# Substitutions in a nanobody designed against ribosomal protein S21

The target was 30S ribosomal protein S21 from Pasteurellaceae.

Target sequence: MITEKITLANGAVIEFFAPDLEQMRNLFPDYDQFRAMKEERKRKREITNKRKRRLQQQKQARRKAKGK

Starting nanobody (VHH), numbered sequentially: DVQLVESGGGLVQPGGSLRLSCAASGRTSSIVVMGWFRQAPGKEREFVVAITDVGVTVDAVSLEGRFTISRDNAKNTVYLQINSLRPEDTAVYYCASARRVGLFSITRPGSYDYWGQGTLVTVSS

Computed backbone of the complex, before any changes:
Amino acid sequence: MITEKITLANGAVIEFFAPDLEQMRNLFPDYDQFRAMKEERKRKREITNKRKRRLQQQKQARRKAKGK
Amino acid sequence: DVQLVESGGGLVQPGGSLRLSCAASGRTSSIVVMGWFRQAPGKEREFVVAITDVGVTVDAVSLEGRFTISRDNAKNTVYLQINSLRPEDTAVYYCASARRVGLFSITRPGSYDYWGQGTLVTVSS
Repeated sequence: MITEKITLANGAVIEFFAPDLEQMRNLFPDYDQFRAMKEERKRKREITNKRKRRLQQQKQARRKAKGK
Repeated sequence: DVQLVESGGGLVQPGGSLRLSCAASGRTSSIVVMGWFRQAPGKEREFVVAITDVGVTVDAVSLEGRFTISRDNAKNTVYLQINSLRPEDTAVYYCASARRVGLFSITRPGSYDYWGQGTLVTVSS
């Protein structure tokens, strides 16, 4: 049993309950495209979060070096 | 052609439960998905739940799991179990069917080919 949540353009969230991924793929021709887009957004968020953490560490290191 | 007939609507008190039925007839072998929508006075038709011919179900998360769809394939009938009824659930409930939908179109009324006449559910305030 798998679940998949989808947020619609208007912000509403729907949830799918399926026996397995094969049933989702067979039933919904756009499922593989949806999964690819979801993974790409996850990857972009991870890259952005890494940058934010690095910038925060650089700011703290500069503050320590300045001695304030 | 597919014909859909809803039944089971009525007057209930808040906190109660109700079971709606939708019987399908005609070219029922072409049905891939059956869904329930509702329309409250002054509002647009709203997606509630759906069930497919392979057992995938879909619900609206905002309804907090109070709406459960099931199917009796031998009778070509789907059921909508509504629990913990609230006054805002007051609406005409419609059954609909389609031979094809996508992930993002399953909630759109325009994606459904056939519609029932609707059954009224009134929850007293």

All structures and binding outcomes described here were computed, and none was measured.

## Trial 1: D53M and V56N

The CDR2 substitutions D53M and V56N appeared, in the model, to compromise binding severely. In the parent (the best design so far), Asp53 only grazed target Leu27, whereas Val56 lay against target Ala18, Met24 and Leu27. The variant could not be placed reliably. A polar amide would be expected to suit that nonpolar patch poorly, although the two changes were not separated.

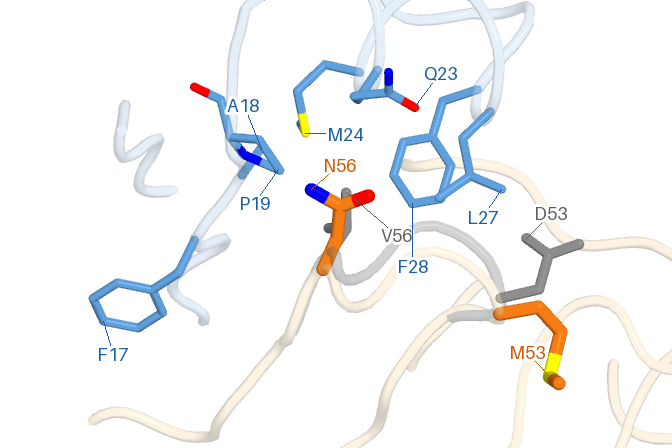
V56N and D53M overlaid on the parent's pose near target Ala18, Met24 and Leu27, with old side chains in gray, new ones in orange and target residues in blue. Throughout, dashed lines are the polar contacts of just the one model drawn; some don't hold up in repeat predictions, and the text doesn't count them.

## Trial 2: V56F, T57I and V58L

Modeling suggested that, upon V56F, T57I and V58L in CDR2, the binder lost much of its affinity. In the parent, Thr57 formed a backbone hydrogen bond with Phe17 in a target strand, and Val58 rested on target Ile14 and Phe16. No dependable pose emerged. Enlarging the side chains on both sides of Thr57 may have disturbed this strand pairing, even though all the replacements were hydrophobic.

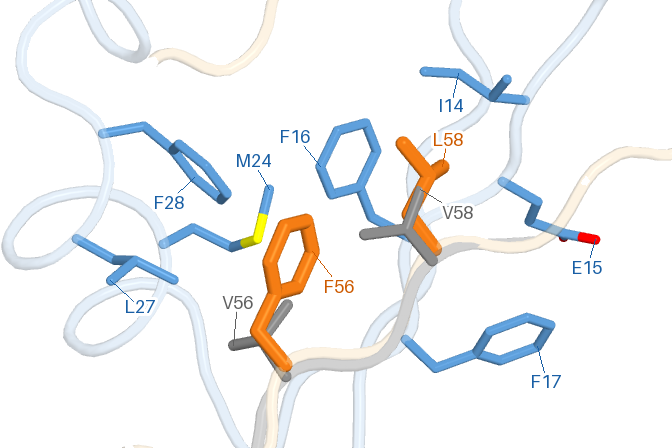
V56F and V58L overlaid on the parent's pose near target Ile14, Phe16, Met24 and Leu27.

## Trial 3: V58Y and I106F

The variant with V58Y in CDR2 and I106F in CDR3 was predicted to bind far less tightly than the parent. Val58 and Ile106 had both touched target Phe16, with Ile106 also reaching target Phe28. The bound arrangement of the variant was uncertain. Two aromatic rings introduced over the same surface may have crowded each other, which would not rule out either one alone.

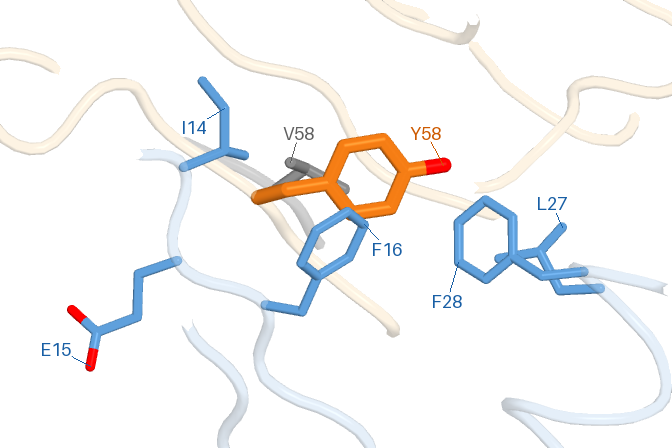
V58Y with target Ile14, Phe16 and Phe28.

## Trial 4: G55I and G102R

In the calculations, G55I in CDR2 and G102R in CDR3 appeared to weaken binding greatly. Both glycines had been peripheral, Gly55 skimming target Phe17 and Pro19, and Gly102 skimming target Phe28 and Asp30. The variant gave no credible complex. Glycine permits backbone angles that are especially difficult for β-branched isoleucine, so strain at binder position 55 was one possible cause.

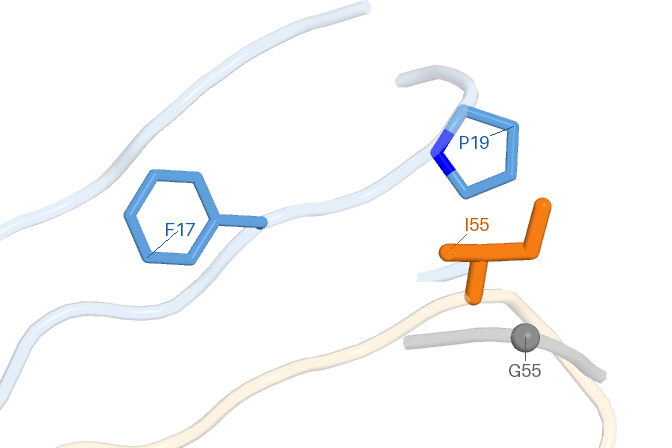
G55I overlaid on the parent's pose beside target Phe17 and Pro19.

## Trial 5: R100V, G102Y and L103H

Upon the CDR3 substitutions R100V, G102Y and L103H, modeled affinity fell sharply, and the binder's position became uncertain. Arg100 and Gly102 had made only marginal contacts. Leu103, however, had been nestled among target Ile6, Phe16, Phe28, Asp30, Tyr31 and Phe34, and hydrogen-bonded through the backbone to Asp30. Placing a polar imidazole in this largely aromatic pocket was a plausible liability.

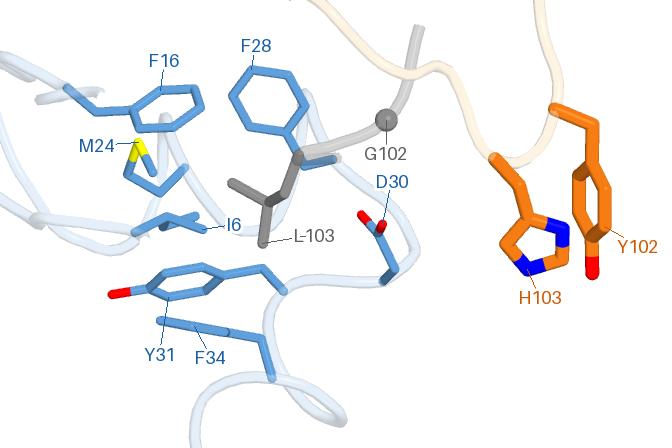
L103H and G102Y overlaid on the parent's pose near target Phe16, Phe28, Asp30 and Phe34.

## Trial 6: G102R, L103V and T107S

The variant carrying G102R, L103V and T107S in CDR3 was computed to bind much more weakly than the parent, with no well-defined pose. Valine shortened the side chain that had filled the target's aromatic pocket, and serine removed the methyl group from Thr107, which had contacted target Leu8 and Ile14. Reduced nonpolar packing could account for the loss, and the role of Arg102 was unresolved.

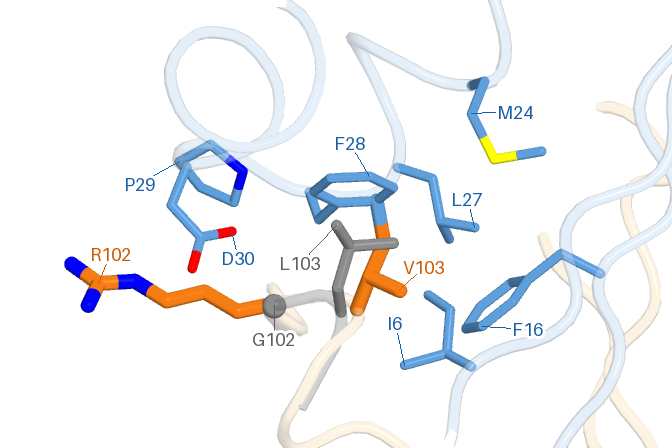
L103V and G102R with target Ile6, Phe16, Phe28 and Asp30.

## Trial 7: V56I and L103I

According to the model, V56I in CDR2 and L103I in CDR3 improved binding. Ile56 kept target Ala18 and Met24 and exchanged Leu27 for Gln23 and Phe28. Ile103 stayed in the aromatic pocket and added target Met24, giving up packing against Asp30 while preserving the hydrogen bond to it. Elsewhere, binder Phe104 gained target Gln33, and binder Val54 lost target Gln23.

These modest changes in shape apparently improved the fit around target Met24 and Phe28 while keeping both positions aliphatic. Neither could be credited alone, and both were carried forward in the new parent.

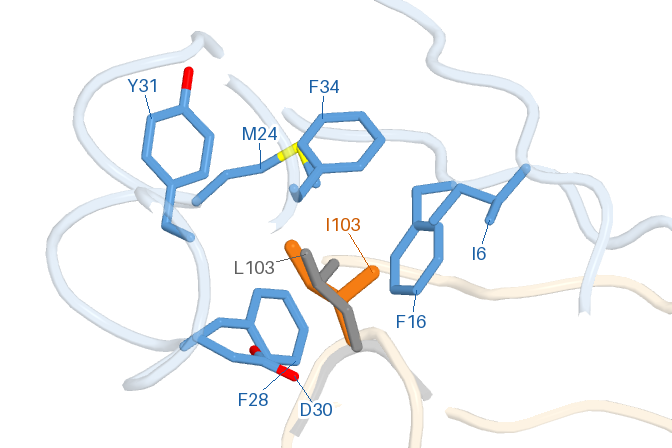
L103I with target Ile6, Phe16, Met24, Phe28, Tyr31 and Phe34.

## Trial 8: I56R and T57V

Modeling indicated that the binder lost a great deal of affinity upon I56R and T57V in CDR2. No trustworthy pose was obtained. Arginine brought a long, charged side chain to the mostly nonpolar site that Ile56 had occupied against target Ala18, Gln23, Met24 and Phe28. Valine could in principle retain the backbone bond to target Phe17, but its separate effect was unknown.

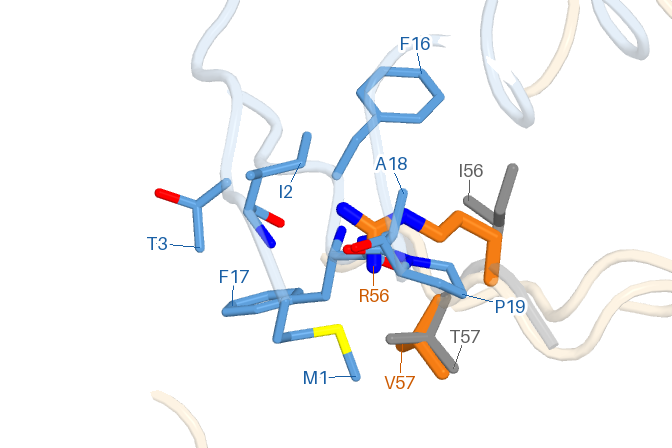
I56R and T57V overlaid on the parent's pose near target Phe16, Phe17, Ala18 and Pro19.

## Trial 9: I56M, R100K and F104L

The variant combining I56M in CDR2 with R100K and F104L in CDR3 was predicted to bind far less tightly than the parent. Met56 preserved most contacts, trading target Gln23 for Leu27, and binder Ile106 gained target Phe28. Lys100, however, lost the contact Arg100 had made with target Pro29. Leu104 kept the backbone hydrogen bond to target Asp30 but none of the packing of Phe104 against target Asp30, Gln33, Phe34 and Met37. This suggested that the broad ring was needed to cover the target helix.

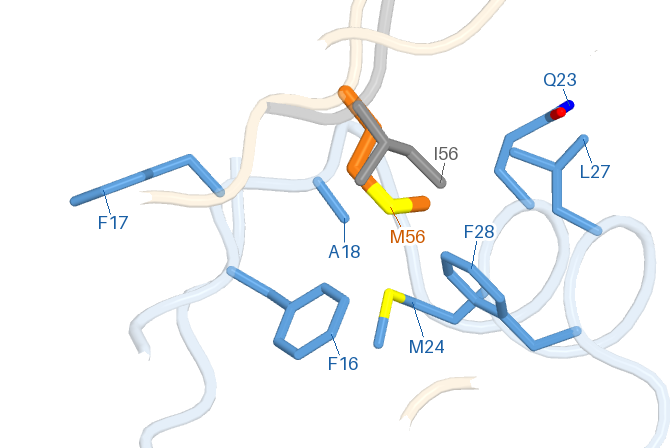
I56M with target Ala18, Gln23, Met24, Leu27 and Phe28.

## Trial 10: I56A and G102N

In the model, I56A in CDR2 and G102N in CDR3 appeared to impair binding substantially. Ala56 touched only target Phe16, abandoning the site Ile56 had filled, while Asn102 settled against target Pro29. Binder Val54 and Val61 picked up target Gln23 and Glu15, respectively. However, Arg100 lost target Pro29, Ile103 lost target Tyr31, and Phe104 lost its hydrogen bond to target Asp30. An underfilled site at position 56 and a disturbed CDR3 could both have contributed.

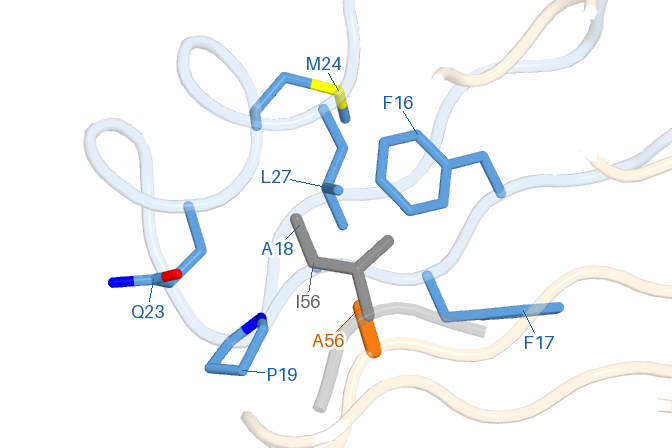
I56A with target Phe16, Ala18, Gln23 and Met24.

## Trial 11: T57M, G102V and F104I

Upon T57M in CDR2 and G102V and F104I in CDR3, predicted affinity dropped steeply, and the complex could not be modeled with confidence. Isoleucine, like leucine before it, removed the ring that had covered target Gln33, Phe34 and Met37. The branched valine may also have constrained the binder loop, and methionine altered a strand-pairing position.

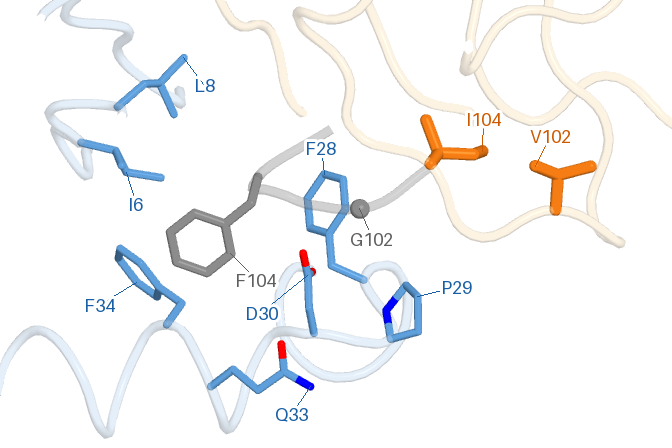
F104I and G102V overlaid on the parent's pose near target Pro29, Asp30, Gln33 and Phe34.

## Trial 12: T57V and G102Q

The variant with T57V in CDR2 and G102Q in CDR3 was computed to bind much less tightly than the parent and had no reliable pose. Thr57 had bonded to target Phe17 through its backbone, and Gly102 had merely brushed target Phe28, Pro29 and Asp30. These contacts did not explain so large a loss.

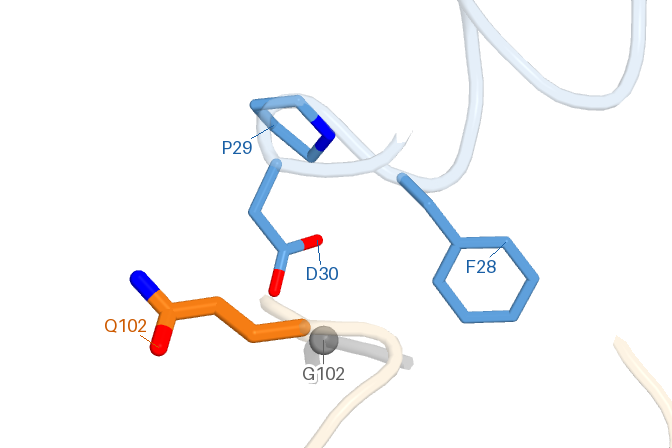
G102Q with target Phe28, Pro29 and Asp30.

## Trial 13: D53N and R108D

By the model's estimate, D53N in CDR2 and R108D in CDR3 were about neutral. Asn53 grazed target Leu27 as Asp53 had, and neither Arg108 nor Asp108 made a persistent target contact. The charge changes were probably tolerated because they lay outside the packed core. The parent was retained.

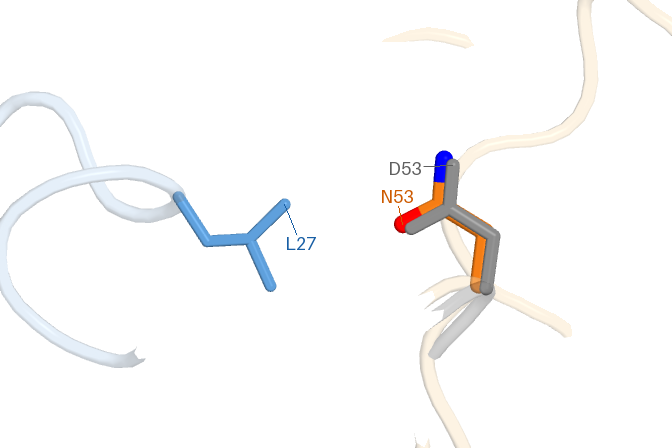
D53N beside target Leu27.

## Trial 14: T52R, G55L and I106Y

Modeling suggested that, with T52R and G55L in CDR2 and I106Y in CDR3, the binder lost much of its affinity. Arg52 maintained contact with target Leu27, Leu55 reached target Pro19 and Gln23, and Tyr106 met target Phe16, which Ile106 had only skimmed. Meanwhile, binder Ile56 shifted from target Met24 and Phe28 to Leu27, and Arg100 lost target Pro29. The added bulk seemed to create peripheral contacts at the expense of central ones.

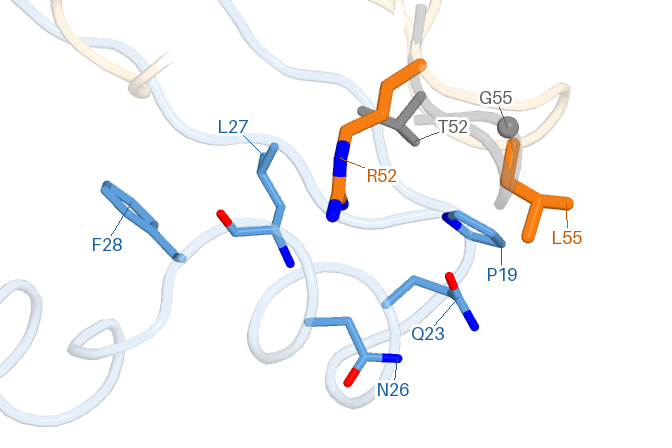
T52R and G55L with target Pro19, Gln23 and Leu27.

## Trial 15: V58Y, G102R and I106L

The variant with V58Y in CDR2 and G102R and I106L in CDR3 was predicted to bind more tightly than the parent. Tyr58 kept target Ile14 and Phe16 and extended to Phe28. Arg102 lay against target Pro29 and Asp30, where its positive charge might complement the aspartate, although no salt bridge was identified. Leu106 made firmer contact with target Ile14 and Phe16 than Ile106 had. Binder Val54 and Ile56 also gained target Leu27, and Val61 gained target Glu15.

V58Y and G102R had each appeared in variants with much weaker predicted binding, so context evidently mattered. Leucine at 106 may have left room for Tyr58 that phenylalanine did not, although the parent also differed. All three substitutions were carried forward.

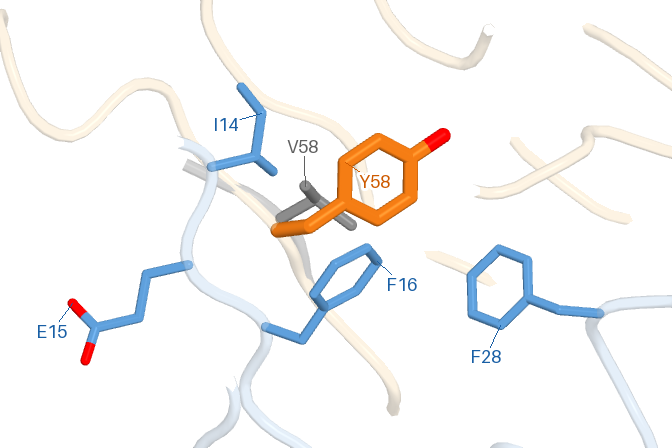
V58Y with target Ile14, Glu15, Phe16 and Phe28.

## Trial 16: V54L, Y58L and I103V

In the calculations, V54L and Y58L in CDR2 with I103V in CDR3 appeared to compromise binding severely, leaving the pose undetermined. Leucine enlarged the residue facing target Leu27 and, at position 58, replaced the ring spanning target Ile14, Phe16 and Phe28. As in trial 6, Val103 may have been too small for the target's aromatic pocket.

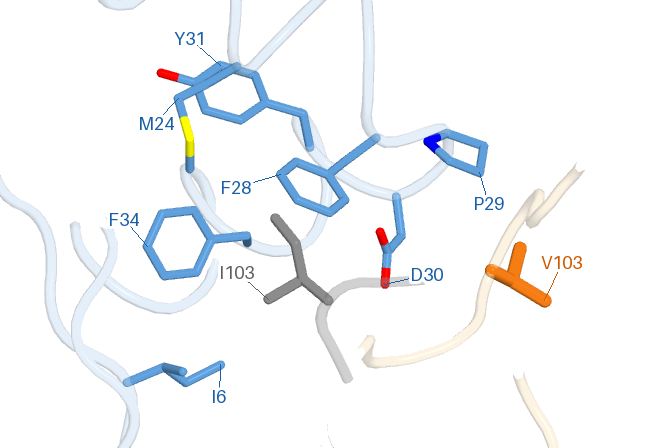
I103V overlaid on the parent's pose near target Ile6, Phe28, Tyr31 and Phe34.

## Trial 17: T52A, R100N and F104H

Upon T52A in CDR2 and R100N and F104H in CDR3, the binder was predicted to lose much of its affinity, and no convincing complex formed. The first two shortened side chains that had contacted target Leu27 and Pro29, respectively. Histidine preserved a ring at binder position 104, but a smaller, more polar one that probably suited target Ile6, Phe34 and Met37 less well.

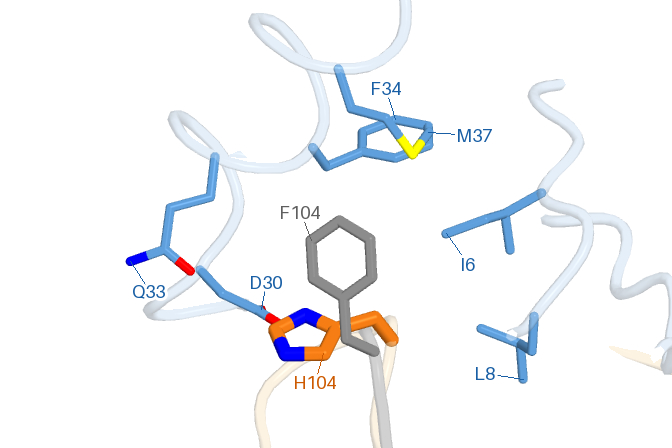
F104H overlaid on the parent's pose near target Ile6, Gln33, Phe34 and Met37.

## Trial 18: T52L and V54T

The CDR2 variant with T52L and V54T was modeled as binding far less tightly than the parent and could not be positioned reliably. Thr52 and Val54 had both rested against target Leu27. Added bulk at one position or a hydroxyl at the other may have spoiled that fit, although such limited contacts did not readily explain the size of the effect.

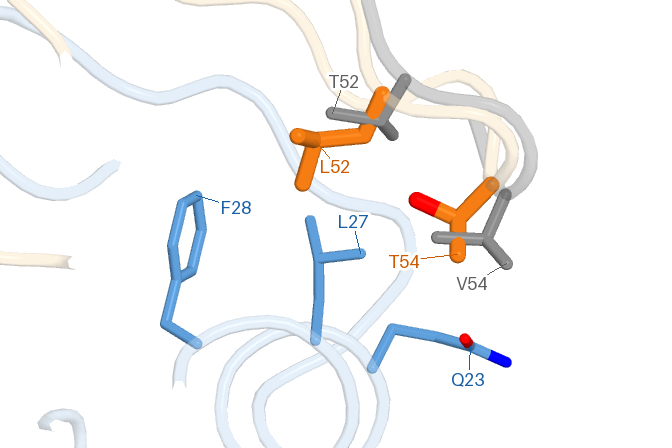
V54T and T52L overlaid on the parent's pose near target Gln23, Leu27 and Phe28.

## Final design

The best design came from trial 15 and carried V56I, V58Y, G102R, L103I and I106L. It was predicted to bind far better than the starting nanobody, with moderate confidence in the modeled interface.

Final sequence: DVQLVESGGGLVQPGGSLRLSCAASGRTSSIVVMGWFRQAPGKEREFVVAITDVGITYDAVSLEGRFTISRDNAKNTVYLQINSLRPEDTAVYYCASARRVRIFSLTRPGSYDYWGQGTLVTVSS

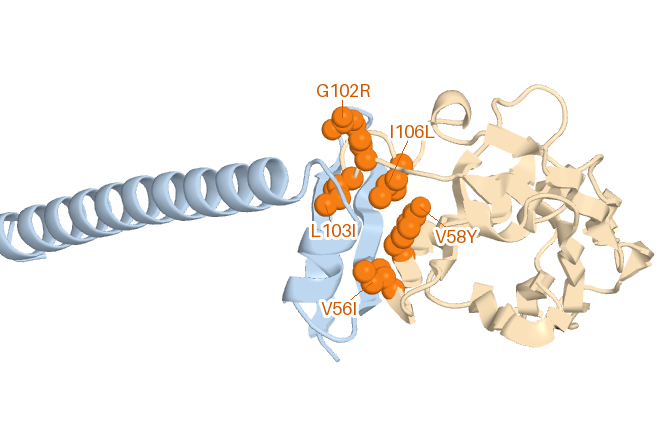
The final complex, with the target in pale blue, the binder in pale orange and side chains that differ from the start as orange spheres.

## What the predictions favored

The predictions favored a binder that paired with the target's strand and covered the adjacent hydrophobic surface. Binder Thr57, Asp59 and Val61 made backbone hydrogen bonds to target Phe17, Glu15 and Val13, respectively, despite the like charges of Asp59 and Glu15. Binder Phe47, Leu106 and Thr107 converged on target Ile14.

Isoleucine was the favored side chain at binder position 56, against target Ala18, Met24 and Leu27, and at 103, in the pocket of target Ile6, Phe16, Phe28, Tyr31 and Phe34. Position 104 favored phenylalanine over target Phe34 and Met37, with both 103 and 104 hydrogen-bonding through the backbone to target Asp30. Tyr58 over target Phe16 and Phe28, and Arg102 beside target Asp30, were favored in combination with Leu106.

The models argued against polar or undersized residues at binder positions 56 and 103, replacement of Phe104, aromatics at 106, and bulk at 52 or 55. Every variant that replaced Thr57 or Arg100 also fared poorly, whereas charge changes at 53 and 108 were tolerated together. Because substitutions were always made in groups, these single-position preferences remained inferences.